# Shaping a nanobody against a putative acetyltransferase

A tyrosine on a helix stood out at the binding site of our target, a putative acetyltransferase. Around it lay nonpolar side chains, an acidic stretch of strands and several loops.

Target sequence: MFHLRQANSADLLRNYEIWRTAVEATHHFLDAANRETIGKMVAEEYLPNAEFTVAVDDHDLPHAFLGTTEHHMDALFVHADSRGMGLGRLLLDSFRAGKDAVTVDVNEQNPDATGFYERLGFKVTSRSELDDQGRPYPILHLRWDRPKG

Starting nanobody: EVQLVESGGGLVQPGGSLRLSCAASGRTFRVFLMGWYRQAPGKGRELVAGIGSKTGRTGYADSVKGRFTISRDNAKNTLYLQMNSLRPEDTAVYYCAFLSVTRGPGDLSFEDYWGQGTLVTVSS

Co-folded model of the target and the binder:
């Protein structure tokens, strides 16, 4: 049984583990130096200072978290041991409620993520050959539009 | 693109006060942390005070707790640092920085924006 709530400071270590296990399981293309640099920012700056929705079990333990800006999904991570339990969809459905369109970006080298979003009605709208910092990690840009009536 | 301009630095005697300002312009879309950092000669840059852009939650380095106060004026898009009871060890170039979430490997990355810095010298 999973419920959604806002993250708080007690979730910091657990949400880091969610991010770490998810990336280790799905982003083997990411070299160790970049993973360490991104992970340090996640743990020390991003998780403590941004707002997140978490999916928690009956013991109030987070298994997934979602960060957003307006209509864009900045971060969606599911603990590696909790994949296939519908948690990504649960968080996404909550975010999409009341919106006509939302967007997300994914690494092209993570096809499981692209498949997840496409099964939920997202479409690839464009591709960037380099990431926002010019590194050779292609990014797919996806968009969901609410179906007409 | 975010552009940051600091002001308010200068020379002050120990025990004195200064108020730093950071005027921000451009798109602050996806900024999650606004902060003041400092760099003393021969040392690395360190976070002095930060404020979460959505949460409003503030944090301070132990060395400045009780003496420095971070605040913001959202209408003017300006970040402030009130520095009281200044000590010679507070001497540094102070930088305003905004941190944002962006796209990158692992479906998550970050970009930082920095001002040019303002010098604070605490000396008799």
């Amino acid at each position: 049984m999973f419920h959604l709530r806002q993250a708080n400071s007690a979730d910091l270590l657990r949400n880091y583990e969610i991010w770490r296990t998810a990336v280790e399981a799905t982003h083997h293309f990411l070299d160790a130096a970049n993973r360490e640099t991104i992970g340090k920012m996640v743990a020390e700056e991003y998780l403590p200072n941004a707002e997140f929705t978490v999916a928690v079990d009956d013991h109030d333990l987070p298994h997934a978290f979602l960060g957003t800006t307006e209509h864009h999904m900045d971060a969606l991570f599911v603990h590696a041991d909790s994949r296939g339990m519908g948690l990504g969809r649960l968080l996404l459905d909550s975010f999409r409620a009341g919106k006509d369109a939302v967007t997300v970006d994914v690494n092209e080298q993570n096809p499981d993520a692209t498949g997840f979003y496409e099964r939920l009605g997202f479409k690839v709208t464009s591709r960037s050959e380099l990431d926002d910092q010019g590194r050779p990690y292609p990014i797919l840009h996806l968009r969901w539009d609410r179906p007409k009536g | 693109e975010v552009q940051l301009v600091e002001s308010g630095g200068g020379l002050v005697q120990p025990g004195g006060s200064l108020r730093l300002s950071c005027a921000a312009s451009g798109r602050t879309f996806r900024v999650f942390l606004m902060g003041w950092y400092r760099q003393a000669p021969g040392k690395g840059r360190e976070l002095v005070a930060g404020i979460g852009s959505k949460t409003g939650r503030t944090g301070y380095a132990d060395s400045v707790k009780g003496r420095f106060t971070i605040s913001r004026d959202n209408a003017k898009n300006t970040l402030y640092l009130q520095m009281n009871s200044l000590r010679p060890e507070d001497t540094a170039v102070y930088y305003c920085a905004f941190l944002s979430v962006t796209r990158g490997p692992g479906d998550l990355s970050f970009e930082d924006y920095w001002g040019q810095g303002t010098l604070v010298t605490v000396s008799s």

Numbering ran sequentially along each chain, without an antibody scheme. Every structure and outcome was computed rather than measured, with each swap judged from its predicted interface.

That tyrosine was target Y46, and the binder surrounded it with F32 from CDR1 and V101, L108 and F110 from CDR3. A script made each new design by swapping residues in the best one so far, the incumbent.

## R30->K + G104->D + G106->A + S109->G

We began with R30->K + G104->D + G106->A + S109->G, and predicted affinity decreased sharply. Binder R30 had formed a salt bridge with target D74, both glycine backbones had hydrogen-bonded to target N107, and S109 to target R135. The new design could not be placed reliably, and no single swap could be blamed.

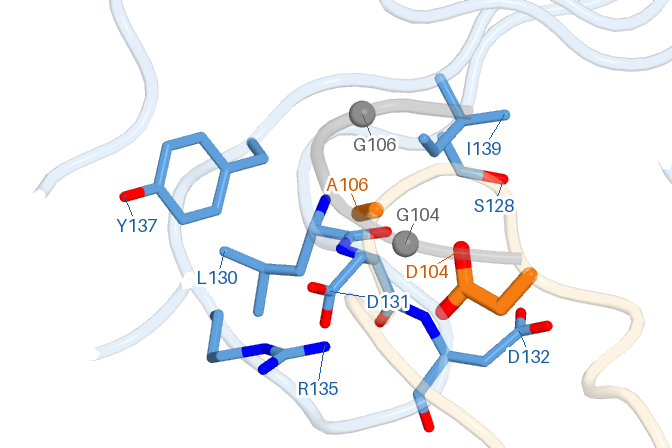
G106->A and G104->D on the earlier pose, with old side chains gray, new ones orange and target residues, including D131, D132 and Y137, blue. These views use one predicted model apiece and draw its polar contacts as dashes; the text follows the consensus of the predictions, so the two can differ.

## F32->V + G104->R + D107->N + F110->D

F32->V + G104->R + D107->N + F110->D was predicted to destabilize the complex greatly. Both phenylalanines had rested against target Y46, while binder G104 and D107 had hydrogen-bonded to target N107. No trustworthy pose emerged. Putting a charge where F110 had met nonpolar surface was one plausible cost.

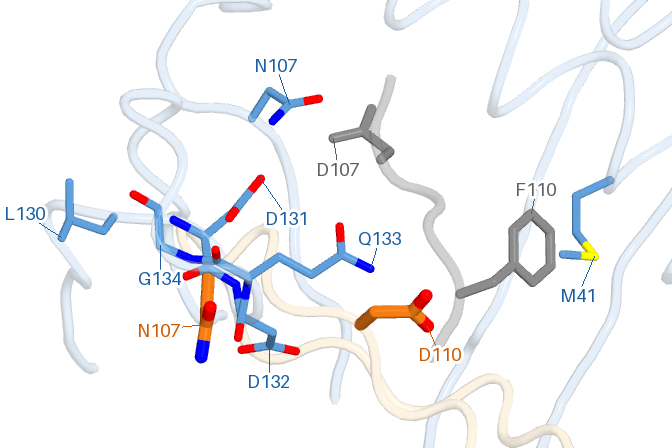
F110->D and D107->N on the earlier pose, with target M41, N107 and Q133.

## F29->L + R30->K + L99->F + F110->V

With F29->L + R30->K + L99->F + F110->V, predicted affinity was far lower. Binder F29 and R30 had met target T69 and D74, while L99 and F110 had shared target M41. Each swap preserved charge or nonpolar character, yet the binding mode became uncertain, suggesting that shape mattered too.

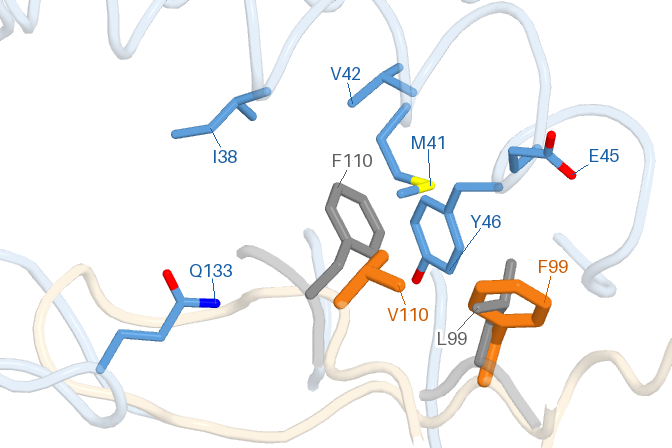
F110->V and L99->F on the earlier pose, with target M41, V42, E45 and Y46.

## F110->A

F110->A alone was computed to be strongly unfavorable. The ring had covered target M41, V42 and Y46, while its backbone hydrogen-bonded to target Q133. Alanine could offer the same backbone, but the design found no convincing placement. The ring therefore looked like an anchor on this helical patch.

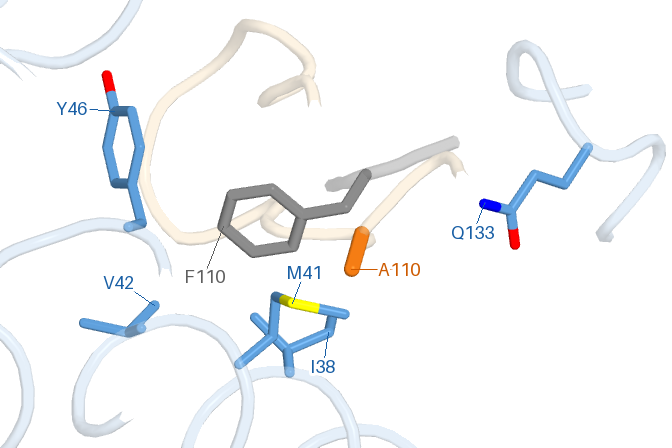
F110->A on the earlier pose, with target M41, V42 and Y46.

## G52->A + G106->F + S109->Y + F110->Y

The design carrying G52->A + G106->F + S109->Y + F110->Y was predicted to bind much more weakly. Every swap added bulk, respectively beside target N49, N107, R135 and the Y46 patch. Crowding seemed possible, but without a dependable pose or separate swaps, tyrosine at 110 could not be judged.

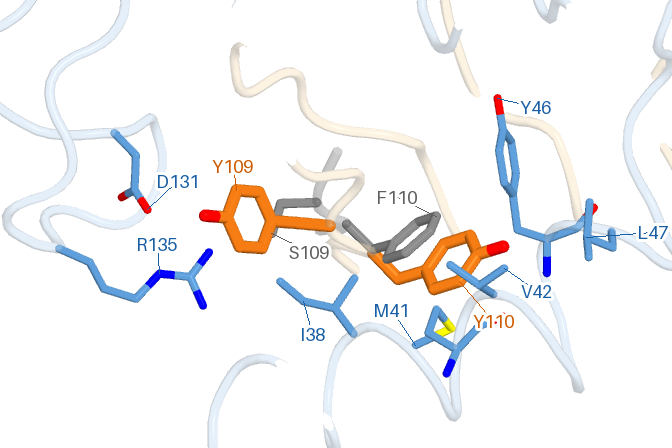
F110->Y and S109->Y on the earlier pose, with target V42, Y46 and R135.

## E111->K

With E111->K, predicted affinity increased. The glutamate had only grazed target Q133, whereas lysine hydrogen-bonded to the backbone of target D132, although binder R103 lost its own backbone bond to that residue. A positive charge probably suited this acidic loop better than a negative one. This design became the incumbent.

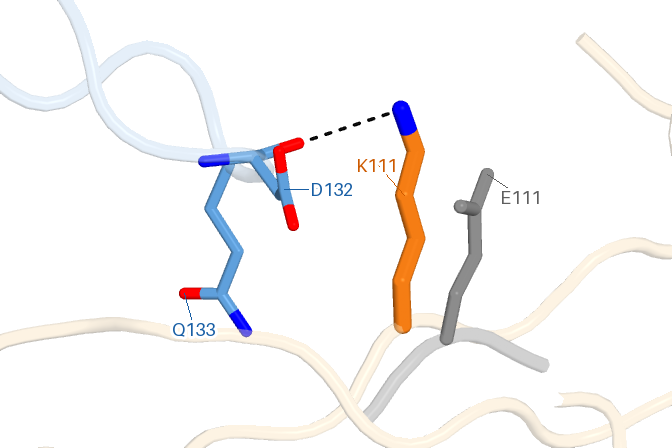
E111->K with target D132 and Q133.

## F29->A + F32->M + L33->D + R103->P

F29->A + F32->M + L33->D + R103->P lowered predicted affinity steeply. The CDR1 residues had lain against target T69, H72, E45, Y46 and N49, and binder R103 had hydrogen-bonded to the backbones of target D74 and D105. Proline lacked arginine's reach and donors, but the new arrangement was too uncertain to assign a cause.

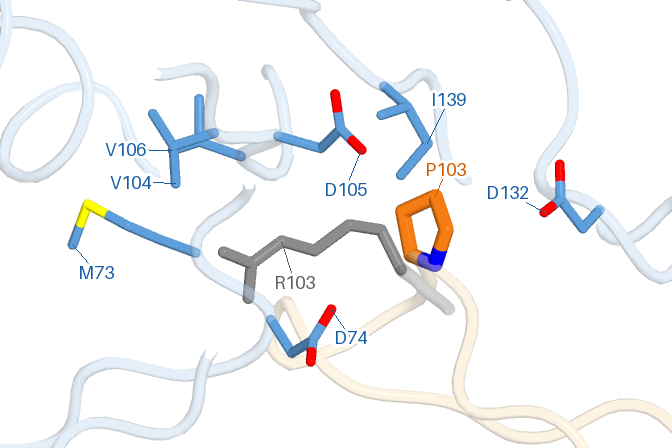
R103->P with target D74, D105, D132 and I139.

## L108->F

L108->F was predicted to destabilize the complex severely. Leucine had nestled against target Y46 and F77. Phenylalanine kept those neighbors and also reached target W19, V42 and A75, so lost packing did not explain the result. Perhaps the rigid ring was too large to sit comfortably.

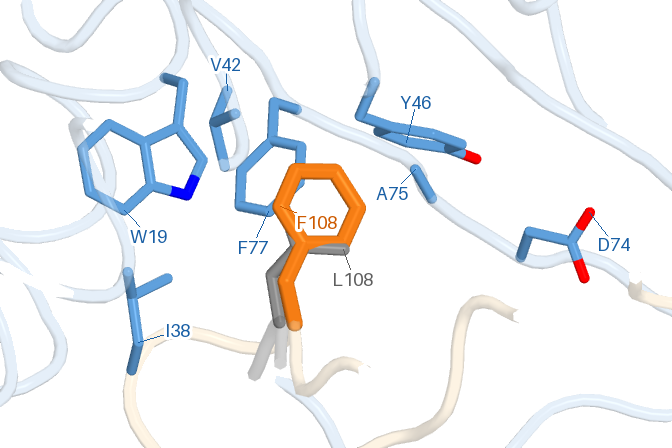
L108->F with target W19, V42, Y46, A75 and F77.

## L108->W

Predicted affinity was also far lower with L108->W. With a still larger ring replacing leucine beside target Y46 and F77, no reliable pose remained. Together, the aromatic swaps suggested a hydrophobic pocket with limited room, and leucine stayed.

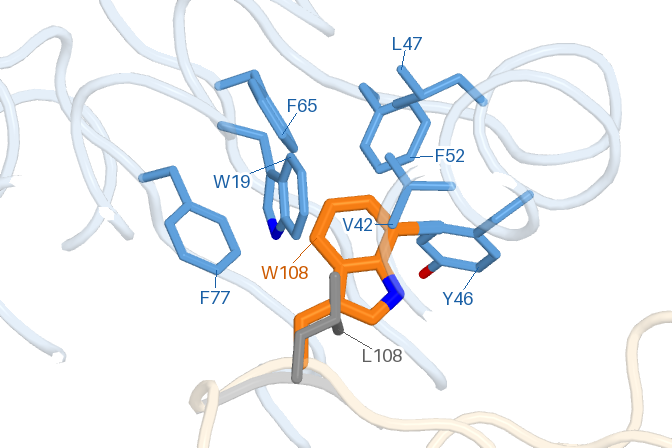
L108->W on the earlier pose, with target W19, Y46 and F77.

## T102->G + P105->G

T102->G + P105->G was computed to be unfavorable. Threonine had leaned on target D132, and proline on target R135 and Y137; the glycines made only glancing contacts. Binder R103 regained its backbone bond to D132 but left target I139, and binder S109 lost its bond to R135. Reduced packing or a floppier loop may have been responsible.

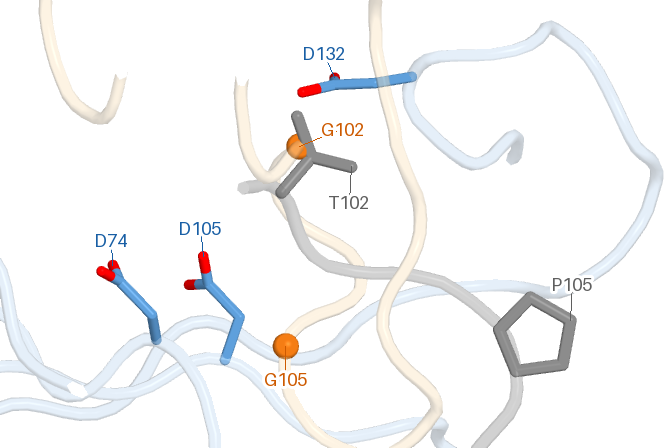
P105->G and T102->G, with the old binder on the new pose, beside target D74, D105 and D132.

## F29->S + L33->H

The F29->S + L33->H design was predicted to bind more tightly and became the incumbent. Serine gave up the ring's packing against target T69 and H72, while histidine kept leucine's contact with target N49, perhaps suiting that polar neighbor better. In CDR3, R103 recovered its backbone bond to target D132, and D107 met target V106. Neither swap could be credited alone.

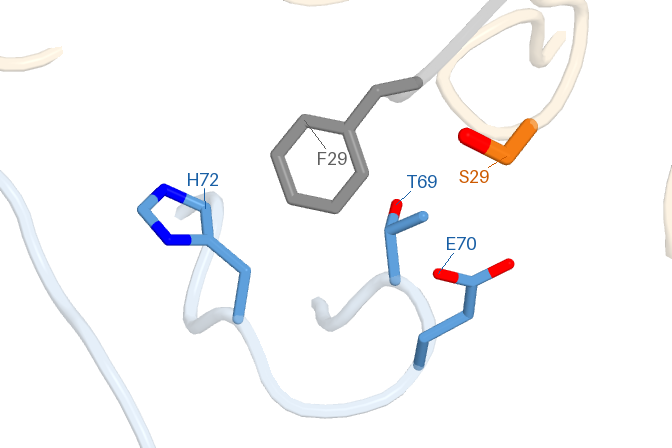
F29->S with target T69, E70 and H72.

## F32->V

On its own, F32->V decreased predicted affinity greatly. Valine still touched target Y46 and A50 but no longer reached E45. Binder R30 gained a hydrogen bond to target H72, while R103 lost its backbone bond to target D132. The broad ring apparently covered this surface as a short, branched side chain could not.

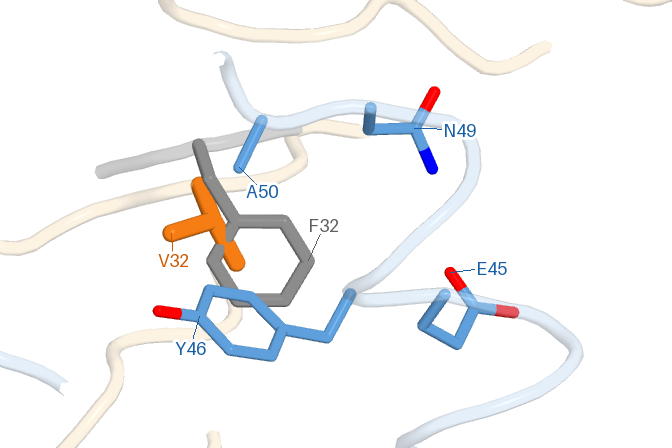
F32->V with target E45, Y46 and A50.

## R57->N

R57->N left predicted affinity essentially unchanged, and the incumbent stood. Both side chains merely brushed target P48, so this CDR2 position seemed to contribute little, with or without its charge.

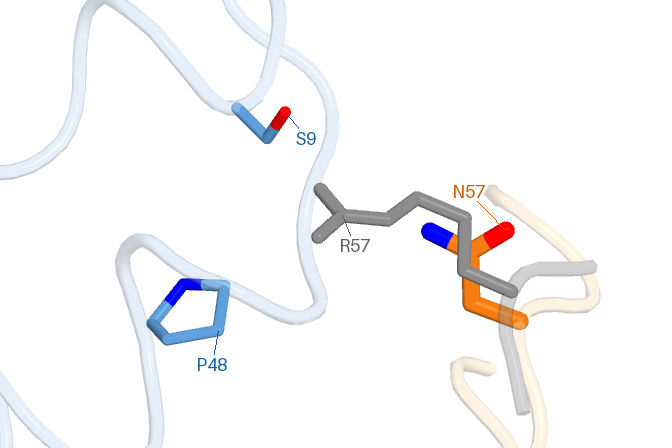
R57->N with target S9 and P48.

## H33->E + K54->N + G104->N + L108->H

H33->E + K54->N + G104->N + L108->H was computed to be highly unfavorable. Binder H33 had contacted target N49, K54 had met target E51 and T68, and G104 had bonded to target N107. No credible pose resulted. Polar histidine beside target Y46 and F77 was one suspect; replacing the glycine was another.

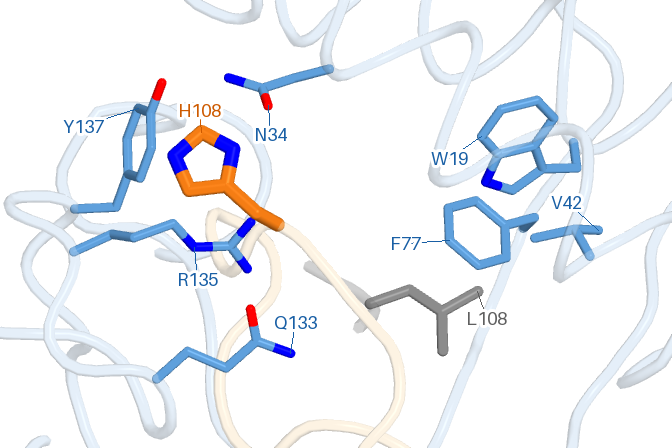
L108->H on the earlier pose, with target W19, V42 and F77.

## T55->E + R57->K + T102->G + P105->G

T55->E + R57->K + T102->G + P105->G was predicted to stabilize the complex, and all four swaps were carried forward. Packing loosened between binder position 55 and target E51, 102 and target D132, and 105 and target L30, R135 and Y137, while 57 stayed peripheral. Binder S53 gained a backbone-to-backbone bond with target N49, and R30 engaged target H72, but binder D107 lost bonds to target H27 and N107.

These contacts did not clearly explain the gain. The same glycine pair had been unfavorable earlier, so the CDR2 swaps or the intervening CDR1 changes may have tipped the balance.

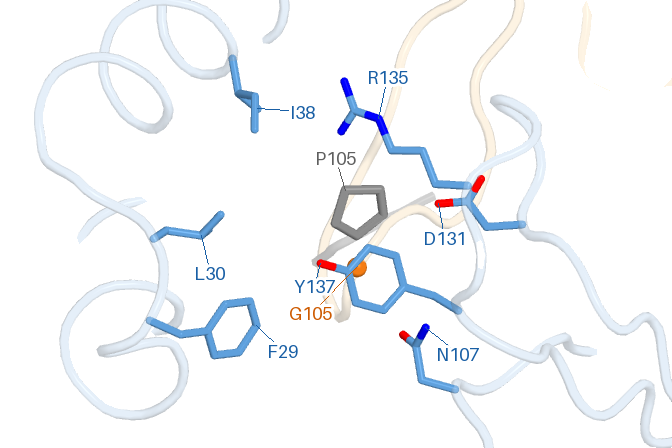
P105->G with target F29, L30, R135 and Y137.

## G52->L

After G52->L, predicted affinity was much lower. Glycine had scarcely touched target N49. Leucine pressed against it, and binder K54 lost its backbone-to-backbone bond with that residue, although binder F32 and E55 gained packing. The added side chain probably hindered CDR2's close backbone approach.

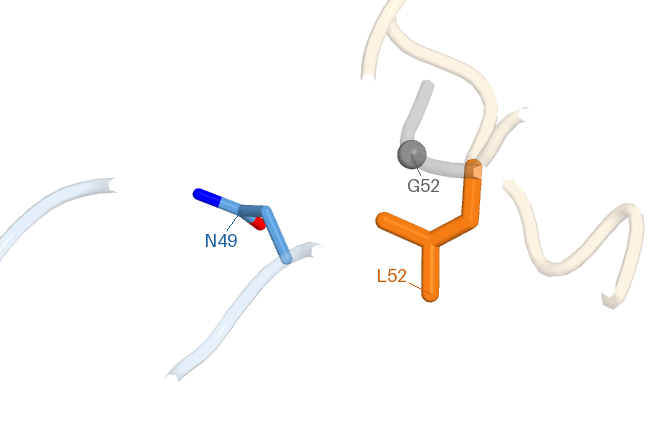
G52->L with target N49.

## G106->T

G106->T made no appreciable difference to predicted affinity and was not kept. Glycine's backbone had bonded to target H27 and N107; threonine reached both with its hydroxyl and retained the backbone bond to N107. Binder R30 shifted from target H72 and D105 to a salt bridge with D74, R103 paired with target D105, and binder D107 regained its backbone bond to N107. The exchanges apparently balanced out.

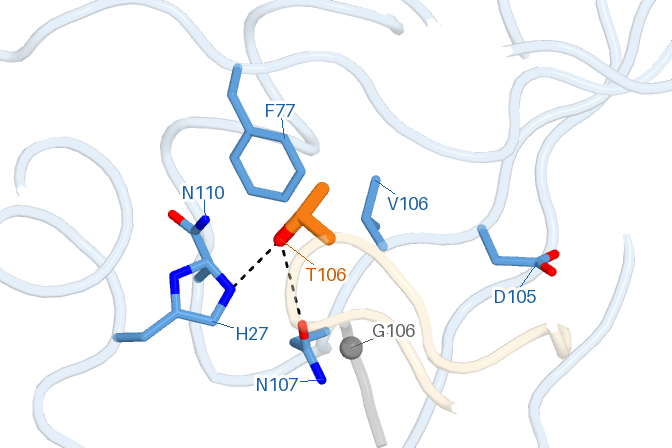
G106->T, with the old binder on the new pose, beside target H27, D105 and N107.

## D107->V

D107->V increased predicted affinity and gave a new incumbent. Aspartate had been left resting against target V23. Valine settled among target F29, L30, N107 and Y137, with a backbone bond to N107, and binder L108 gained a backbone bond to target R135.

Binder R30 and R103 also formed salt bridges with target D74 and D105, but those had appeared with G106->T without net benefit. The likelier explanation was that a largely nonpolar recess preferred valine to a charged side chain.

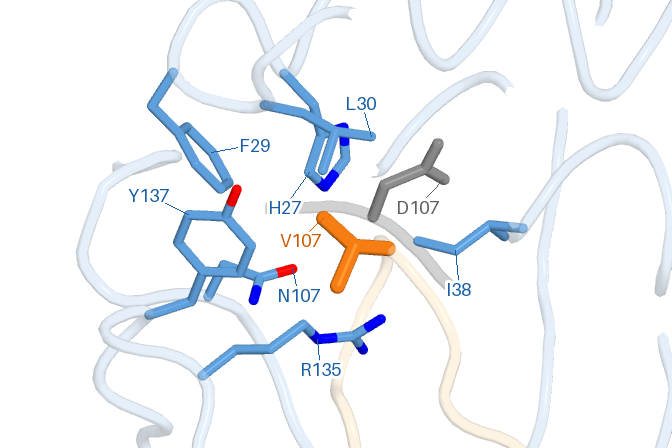
D107->V with target F29, L30, N107 and Y137.

## F29->S + L33->H + T55->E + R57->K + T102->G + P105->G + D107->V + E111->K

These accumulated swaps made the best design overall, with a confidently modelled interface and far higher predicted affinity than the start.

Final sequence: EVQLVESGGGLVQPGGSLRLSCAASGRTSRVFHMGWYRQAPGKGRELVAGIGSKEGKTGYADSVKGRFTISRDNAKNTLYLQMNSLRPEDTAVYYCAFLSVGRGGGVLSFKDYWGQGTLVTVSS

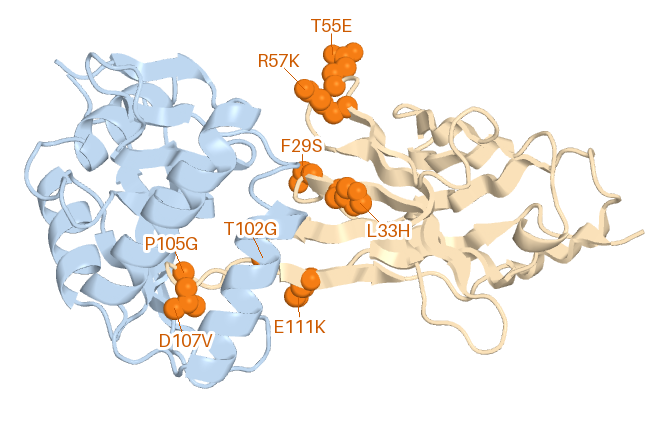
The whole final complex, with the target pale blue, the binder pale orange and side chains differing from the start as orange spheres.

So what did this target want? The predictions favored phenylalanines at binder positions 32 and 110 around target Y46, leucine at 108 against target Y46 and F77, and a compact hydrophobic valine at 107 beside target F29, L30 and Y137.

Near the acidic residues, they favored lysine over glutamate at binder 111. Binder R30 and R103 supplied salt bridges to target D74 and D105, and G104 bonded to target N107, although none was swapped alone. Glycine suited binder 52, whereas 106 tolerated threonine and 57 tolerated asparagine.

The clearest things to avoid, by these predictions, were shrinking binder 32 or 110, putting large aromatic rings at 108, and adding bulk at 52, even where a bigger side chain touched more of the target.